The target is a nuclear transport factor 2 family protein from Rhodococcus: MPETHAINAIQPVNIVQAFYEAINQRNVDALGALIDESFADYAAVEFPSSLPYGGRLEGAQTLRKVFTGMAAGKAAVGPRAVTVEDIVCNGGRAVALLRFDWYPPHSDQPVPSGACEIWRFEDMKVVEIRAYYWDTAALVAAMS

The starting binder is a nanobody: EVQLVESGGGLVQAGGSLRLSCVASGIDISKYLMAWYRQPPGNERDWVATIYKDSIKYADSVKGRFTVSRDNAKNTLYLQMNSLEPEDTATYYCWDSRLYIWGQGTLVTVSS

Predicted starting complex, target first:
């Protein structure tokens, strides 16, 4: 029998979309499961260094803690209401085009912003997410 | 391994003062956003205060009564609580924005 797994295989775009959907829906369990199933143990994320959460975080367990915390509404600062405008995939990379409301620490006045987040895959596992924000200067200014 | 340890809680009469400490290891608290939260009995955790670089922000309910400071040499965050009220009764936690790490908490009970 011909295998149909290539048609039904988890695609990078599906992993990326499920990630942002889980964050927006505040679905901690779905996000944790996605990270457990689809992230390499050594997966890393890099955020713009000028932001309070900036720099590189390594390890799927660390990422799980950070991202499920964001989904649970425990982040003191950062993006909310993330809209995925498009996802462009080629080879082992996907680029998510995002808009969001960025919340300064403990303020109810968000800054409309966005990002390109570059997802890199190896063997259908996420190995890296690198975030390029639209205007980090505006975000830093909003924290003063 | 990052660890945050709160101390300084106790029983205090309304109008009194306490100073809480959060000793950190595995993270340089001068470089990251740090916060104090509190969890009143039977309730969710509430934000109290945030410190990041030169910026300190307070919840409206504690402004003018609570002061955050830090001692970088001791890698310690402080919360000075004055004019305490019974509604300030809670377990107080420090929190770190890089890894979302909580301390074990320190209980403050304010009696009338």
């Amino acid at each position: 029998m011909p295998e149909t797994h290539a048609i039904n295989a988890i695609q990078p775009v599906n992993i990326v979309q499920a990630f942002y959907e889980a964050i927006n829906q505040r679905n901690v369990d779905a996000l944790g499961a996605l990270i457990d199933e689809s992230f390499a143990d050594y997966a890393a994320v890099e955020f713009p260094s000028s932001l309070p959460y900036g720099g590189r975080l390594e390890g799927a367990q660390t990422l799980r803690k950070v991202f499920t915390g964001m989904a649970a509404g425990k982040a003191a600062v950062g993006p909310r209401a993330v809209t995925v405008e498009d996802i462009v995939c080629n080879g082992g990379r996907a680029v998510a085009l995002l808009r969001f409301d960025w919340y300064p620490p403990h303020s109810d006045q968000p800054v409309p912003s966005g990002a390109c987040e570059i997802w890199r895959f190896e063997d259908m596992k996420v190995v890296e997410i690198r975030a390029y924000y639209w205007d980090t200067a505006a975000l830093v200014a909003a924290m003063s | 391994e990052v660890q945050l340890v709160e101390s300084g809680g106790g029983l205090v009469q309304a109008g009194g003062s306490l100073r809480l400490s959060c000793v950190a290891s595995g993270i340089d608290i001068s470089k990251y956003l740090m916060a104090w939260y509190r969890q009143p009995p039977g309730n969710e955790r509430d934000w109290v205060a945030t410190i990041y670089k030169d910026s300190i922000k307070y919840a409206d309910s504690v402004k003018g009564r609570f002061t955050v400071s830090r001692d970088n040499a001791k890698n310690t965050l402080y919360l000075q609580m004055n004019s305490l009220e019974p509604e300030d009764t809670a377990t107080y936690y420090c929190w770190d924005s890089r890894l979302y790490i909580w301390g074990q908490g320190t209980l403050v009970t304010v009696s009338s």

The site centers on the target's loop around Pro52 and Gly54, which leads into a strand carrying Arg56 and Leu57. Around it lie a helix bearing Val66 and Met70, loops containing Ala75 to Val77 and Pro105 to His106, and Met143 near the C-terminus. The nanobody meets this surface with all three of its CDR loops and some framework. Numbering runs sequentially along each chain and follows no antibody scheme.

Every structure and outcome here is a computed prediction, with no affinity measurement behind it. Each step alters the working design, the best binder so far, and is compared with it.

The first step is Arg98Lys + Leu99Tyr, in CDR3. Arg98 hydrogen-bonds to the target's backbone at Gly54 and Arg56, and both old residues rest against its Leu57. The predicted interaction with the target benefits greatly, and this variant becomes the working design. Lys98 keeps the same partners, while Tyr99 extends to the target's Thr62. The larger ring may cover more surface, but this step alone cannot divide the credit.

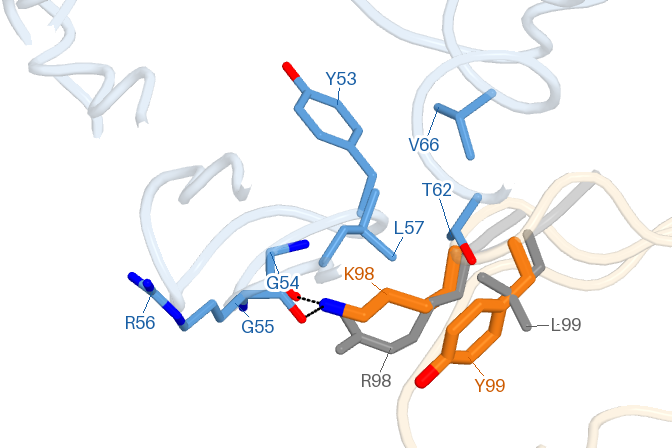
Arg98Lys + Leu99Tyr near the target's Gly54, Arg56, Leu57 and Thr62, with old side chains in gray, new ones in orange and target residues in blue. In every panel, a dashed line is a polar contact in that particular model; the text counts only contacts that most of the models share.

Next comes Tyr32Phe + Tyr99Thr. Tyr32, in CDR1, only grazes the target's Pro52 and Gly54, while Tyr99 lies against Leu57 and Thr62. The pair is predicted to disfavor binding and is dropped. Phe32 remains peripheral, and Thr99 merely brushes the target's Leu57, Lys65 and Val66. Lost packing at position 99 is the likelier cause, though neither substitution is tested alone.

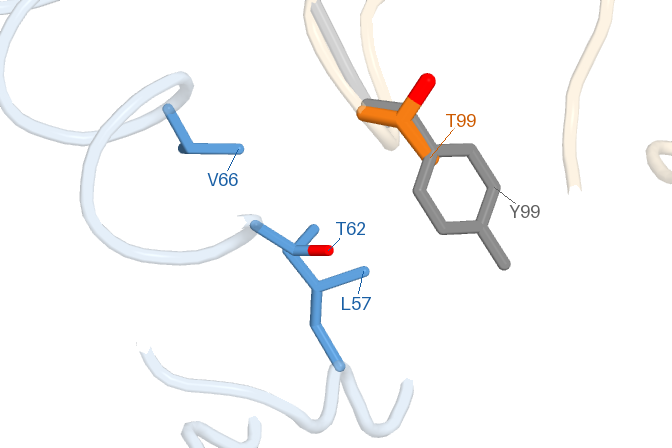
Tyr99Thr beside the target's Leu57, Thr62 and Val66.

Lys98Arg restores the original residue where lysine bonds to the target's Gly54 and Arg56 backbone and touches Leu57. It leaves the nanobody a much weaker predicted binder, so lysine stays. Arginine holds Arg56 and Leu57 but misses Gly54. Lysine's compact charged tip may fit this backbone better, although arginine made both bonds in the starting design, so the missing bond is an incomplete explanation.

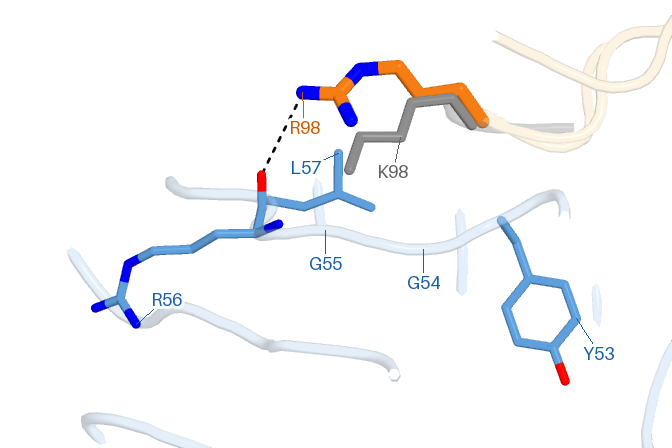
Lys98Arg against the target's stretch from Tyr53 to Leu57.

Leu33Trp enlarges a CDR1 residue nestled among the target's Pro52, Ala76, Val77 and Pro105. The modelled interaction suffers, and leucine is kept. Trp33 contacts Pro52 and Met143 instead, and the nanobody shifts, losing the hydrogen bonds from its Trp47 and Thr50 to the target's His106. The indole seems too bulky to sit where leucine does.

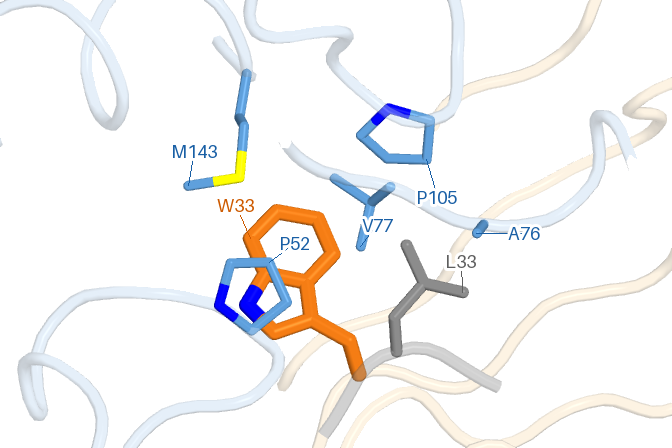
Leu33Trp among the target's Pro52, Ala76, Val77, Pro105 and Met143.

Tyr52Arg + Tyr100Leu replaces two aromatic rings. The binder's Tyr52, in CDR2, leans on the target's Pro52 and Met143, and its Tyr100, in CDR3, covers Val66, Gly69, Met70 and Ala75. Together the substitutions strongly disfavor predicted binding and are discarded. The variant cannot be placed reliably on the target, so there are no new contacts to read. A charge on one nonpolar patch and less coverage of the other could each contribute.

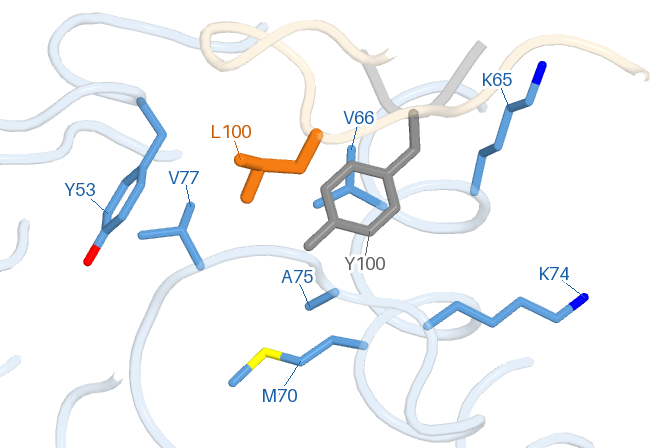
Tyr100Leu with nearby target residues, including Val66, Met70 and Ala75.

Tyr100Asp changes only the ring that spans the target's Val66, Gly69, Met70 and Ala75. The result is a far weaker binder by prediction, and tyrosine stays. Of those partners, Asp100 retains just Ala75, and the binder moves, giving up its hydrogen bonds to the target's His106. A short, charged side chain is probably a poor cover for this greasy helix face.

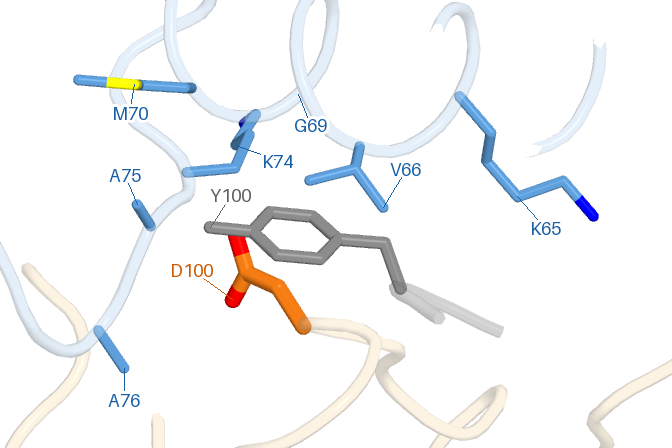
Tyr100Asp beside the target's Val66, Gly69, Met70 and Ala75.

Ser97Ala removes a CDR3 hydroxyl that hydrogen-bonds to the backbone of the target's Pro52. The computed interaction benefits, and Ala97 joins the working design. Alanine makes only glancing contact with the target's Pro52 and Tyr53, so the contacts do not explain the gain. Perhaps the serine's bond does not repay the cost of stripping water from its hydroxyl.

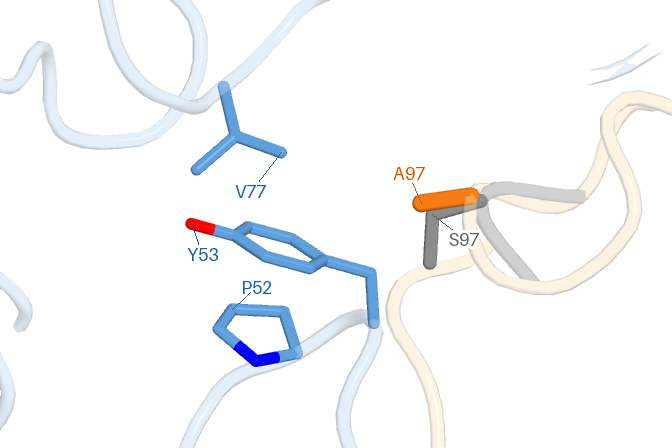
Ser97Ala near the target's Pro52, Tyr53 and Val77.

Tyr52Met swaps out a ring that, in the current working design, touches the target's Pro52 and Met143 and hydrogen-bonds to its Ser50 backbone. The substitution is expected to disfavor binding strongly and is not kept. Met52 still reaches Pro52 and Met143 but cannot make the bond, and the binder's Leu33 loses its hold on the target's Val77 and the Pro52 backbone. Either the hydroxyl or the rigid ring could be what is missed.

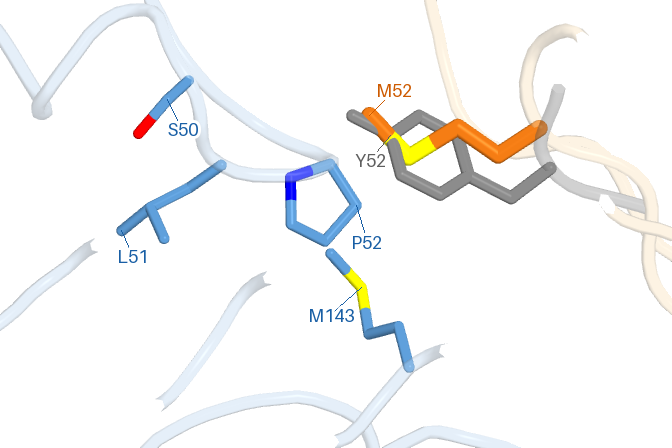
Tyr52Met with the target's Ser50, Leu51, Pro52 and Met143.

Tyr52Trp puts a larger ring in place of that same tyrosine, with its Ser50 bond and its Pro52 and Met143 contacts. This leaves the nanobody a stronger predicted binder, and Trp52 is carried forward. The indole adds the target's Leu51 and Val140 to Pro52 and Met143. The Ser50 bond disappears, as do those from the binder's Thr50 and Lys57 to the target's Pro105–His106 loop. Taken with methionine, this suggests that a broad aromatic surface matters more here than the hydroxyl.

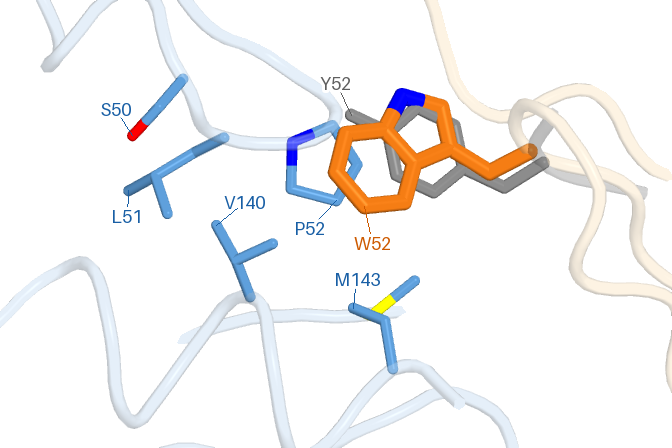
Tyr52Trp among the target's Ser50, Leu51, Pro52, Val140 and Met143.

Leu33Gln makes a polar residue of the leucine that touches the target's Pro52, Val77 and Pro105 and shares a backbone hydrogen bond with Pro52. The predicted interaction suffers, so leucine remains. Gln33 keeps the backbone bond and Pro105 but no longer nestles against Pro52 or Val77. An amide probably gains little among these nonpolar side chains.

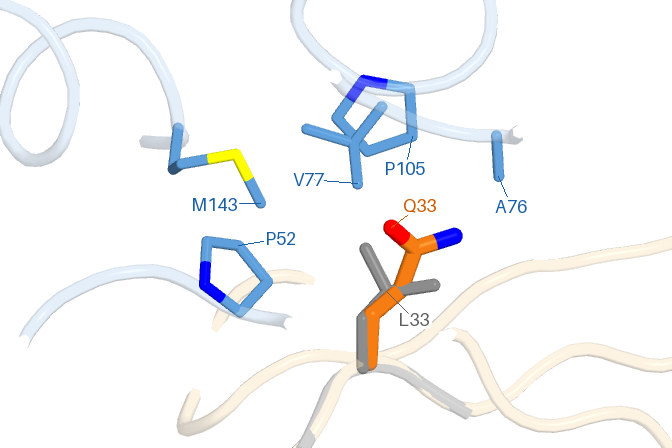
Leu33Gln near the target's Pro52, Val77 and Pro105.

Ser55Thr adds a methyl group to a CDR2 serine that hydrogen-bonds to the backbone of the target's Met143. Its influence on modelled binding is about neutral, and the working design keeps serine. Thr55 trades that bond for contact with the target's terminal Ser144, apparently an even exchange.

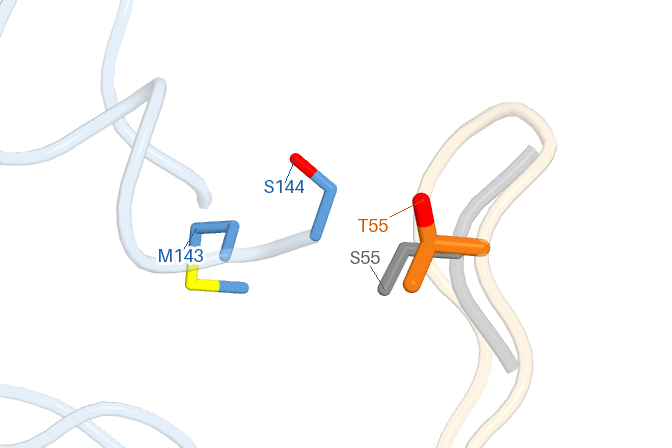
Ser55Thr beside the target's Met143 and Ser144.

Leu33Phe offers an aromatic ring to leucine's partners on the target, Pro52, Val77 and Pro105. It yields a weaker binder in the prediction and is set aside. Phe33 keeps those partners and adds Ala76 and Met143, but the binder's Thr50 comes away from the target's Pro105. As with tryptophan, extra bulk may crowd the surrounding interface.

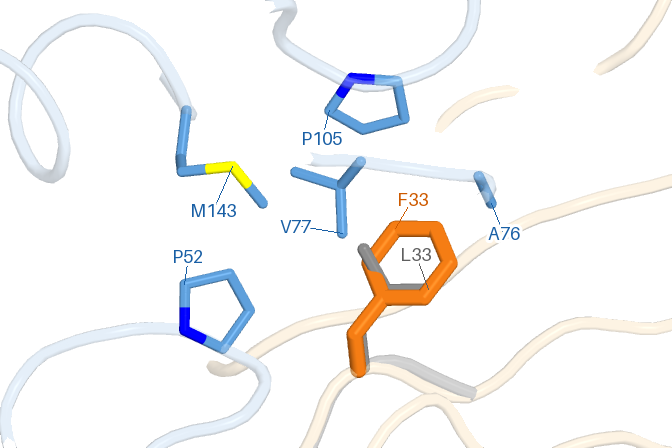
Leu33Phe among the target's Pro52, Ala76, Val77, Pro105 and Met143.

Lys98Leu takes away the amino group that bonds to the target's Gly54 and Arg56 backbone, from a residue that also touches Leu57. The computed interaction suffers badly, and lysine is retained. Leu98 keeps only the Leu57 contact, and the binder's Leu33, Thr50 and Ser55 lose contacts as well. With the arginine result, this suggests that the position needs a hydrogen-bond donor of the proper shape and reach.

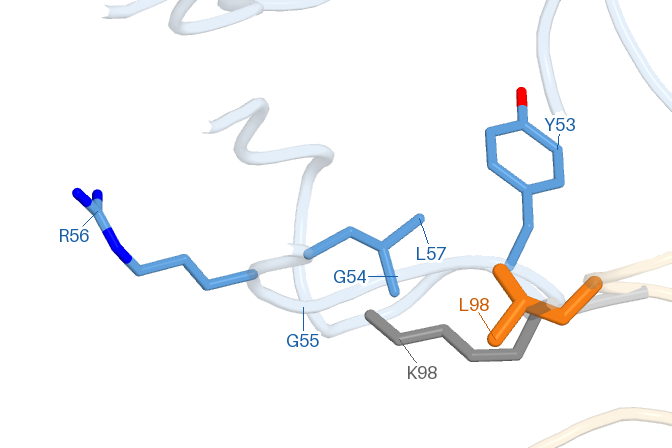
Lys98Leu against the target's Gly54, Arg56 and Leu57.

Leu33Ile keeps the size of the side chain lying against the target's Pro52, Val77 and Pro105 but moves its branch point. This is predicted to disfavor binding, and leucine stays. Ile33 retains those contacts and adds Met143, yet the binder's Trp95 parts from the target's Ala76, and its Tyr99 from Thr62. Branching next to the backbone may nudge CDR3 out of place.

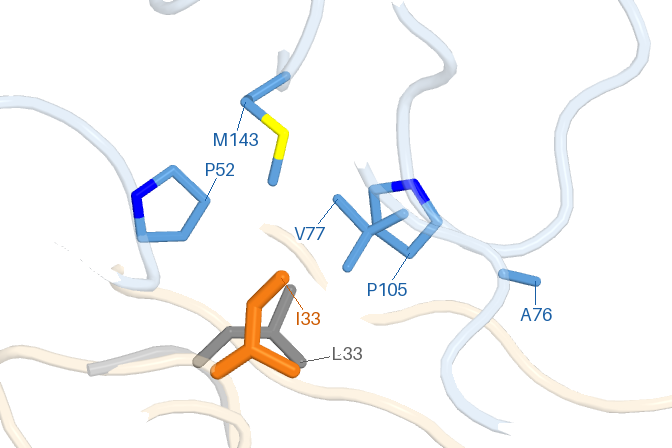
Leu33Ile among the target's Pro52, Ala76, Val77, Pro105 and Met143.

Trp95Phe shrinks the CDR3 ring that rests on the target's Ala76. It leaves a weaker predicted binder and is not adopted. Phe95 still meets Ala76, but the binder's Leu33, Ser55 and Ile101 lose the target's Val77, Met143 and Lys65, respectively, while its Lys57 picks up His106 and Ser144. The larger ring may help brace the loops, something its direct contact would not reveal.

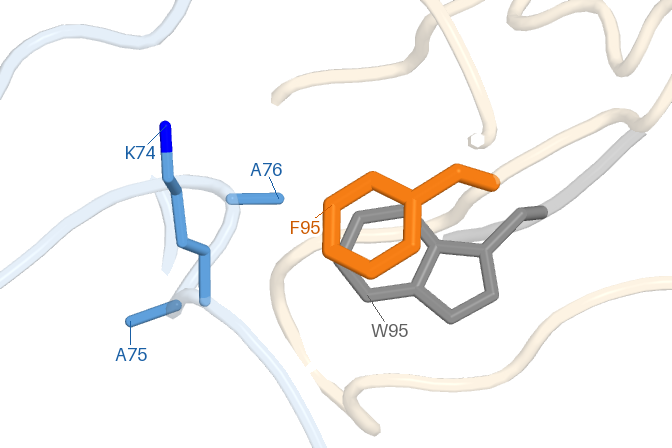
Trp95Phe beside the target's Lys74, Ala75 and Ala76.

Tyr99Leu puts back the starting residue where tyrosine spans the target's Leu57 and Thr62. The modelled interaction suffers, so tyrosine stays. Leu99 reaches only Leu57. Like the earlier threonine, it seems too short to bridge strand and helix, which suggests that Tyr99 contributed to the first step's gain.

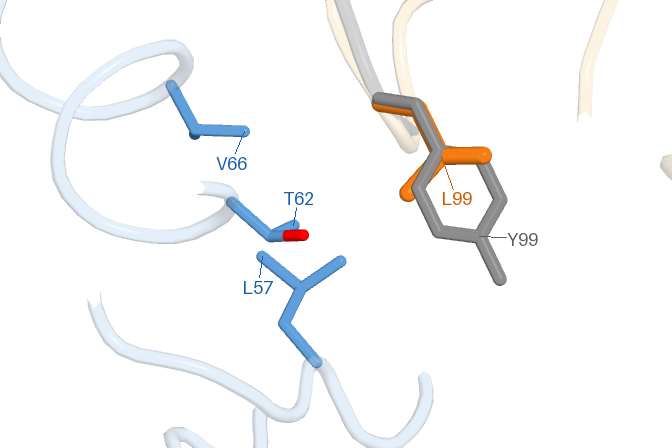
Tyr99Leu near the target's Leu57, Thr62 and Val66.

The best design overall carries Tyr52Trp + Ser97Ala + Arg98Lys + Leu99Tyr. It has a confidently modelled interface and is predicted to bind far better than the starting nanobody.

Its sequence is: EVQLVESGGGLVQAGGSLRLSCVASGIDISKYLMAWYRQPPGNERDWVATIWKDSIKYADSVKGRFTVSRDNAKNTLYLQMNSLEPEDTATYYCWDAKYYIWGQGTLVTVSS

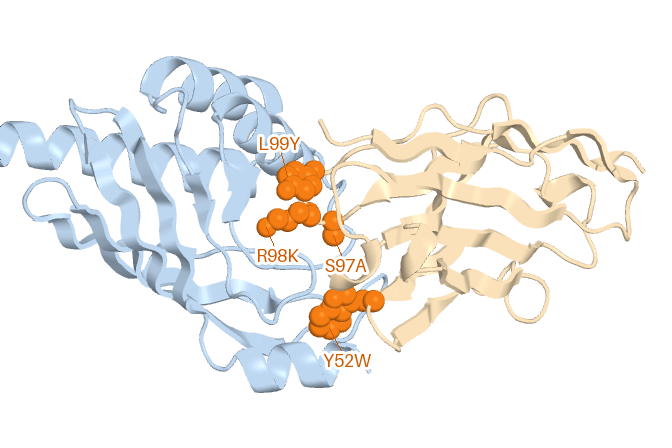
The whole final complex, with the target in pale blue, the binder in pale orange and the side chains that differ from the start as orange spheres.

Against this target, the predictions favor broad aromatic side chains on the mostly nonpolar patches. The binder's Trp52 covers the target's Leu51, Pro52, Val140 and Met143, its Tyr100 lies along the helix at Val66 and Met70, and its Tyr99 bridges Leu57 and Thr62. Tryptophan is also preferred at binder position 95, by the target's Ala76. The key polar contact comes from the binder's Lys98, which bonds to the target's backbone at Gly54 and Arg56. Elsewhere in the binder, position 33 wants leucine's particular shape among the target's Pro52, Val77 and Pro105, position 97 prefers alanine to serine, and position 55 accepts serine or threonine.

The predictions argue against smaller side chains at binder positions 52, 95 and 99, aspartate at 100, arginine or leucine at 98, and bulkier, polar or beta-branched residues at 33. An added contact or hydrogen bond is no guarantee of improvement, since fit across the whole interface appears to matter more.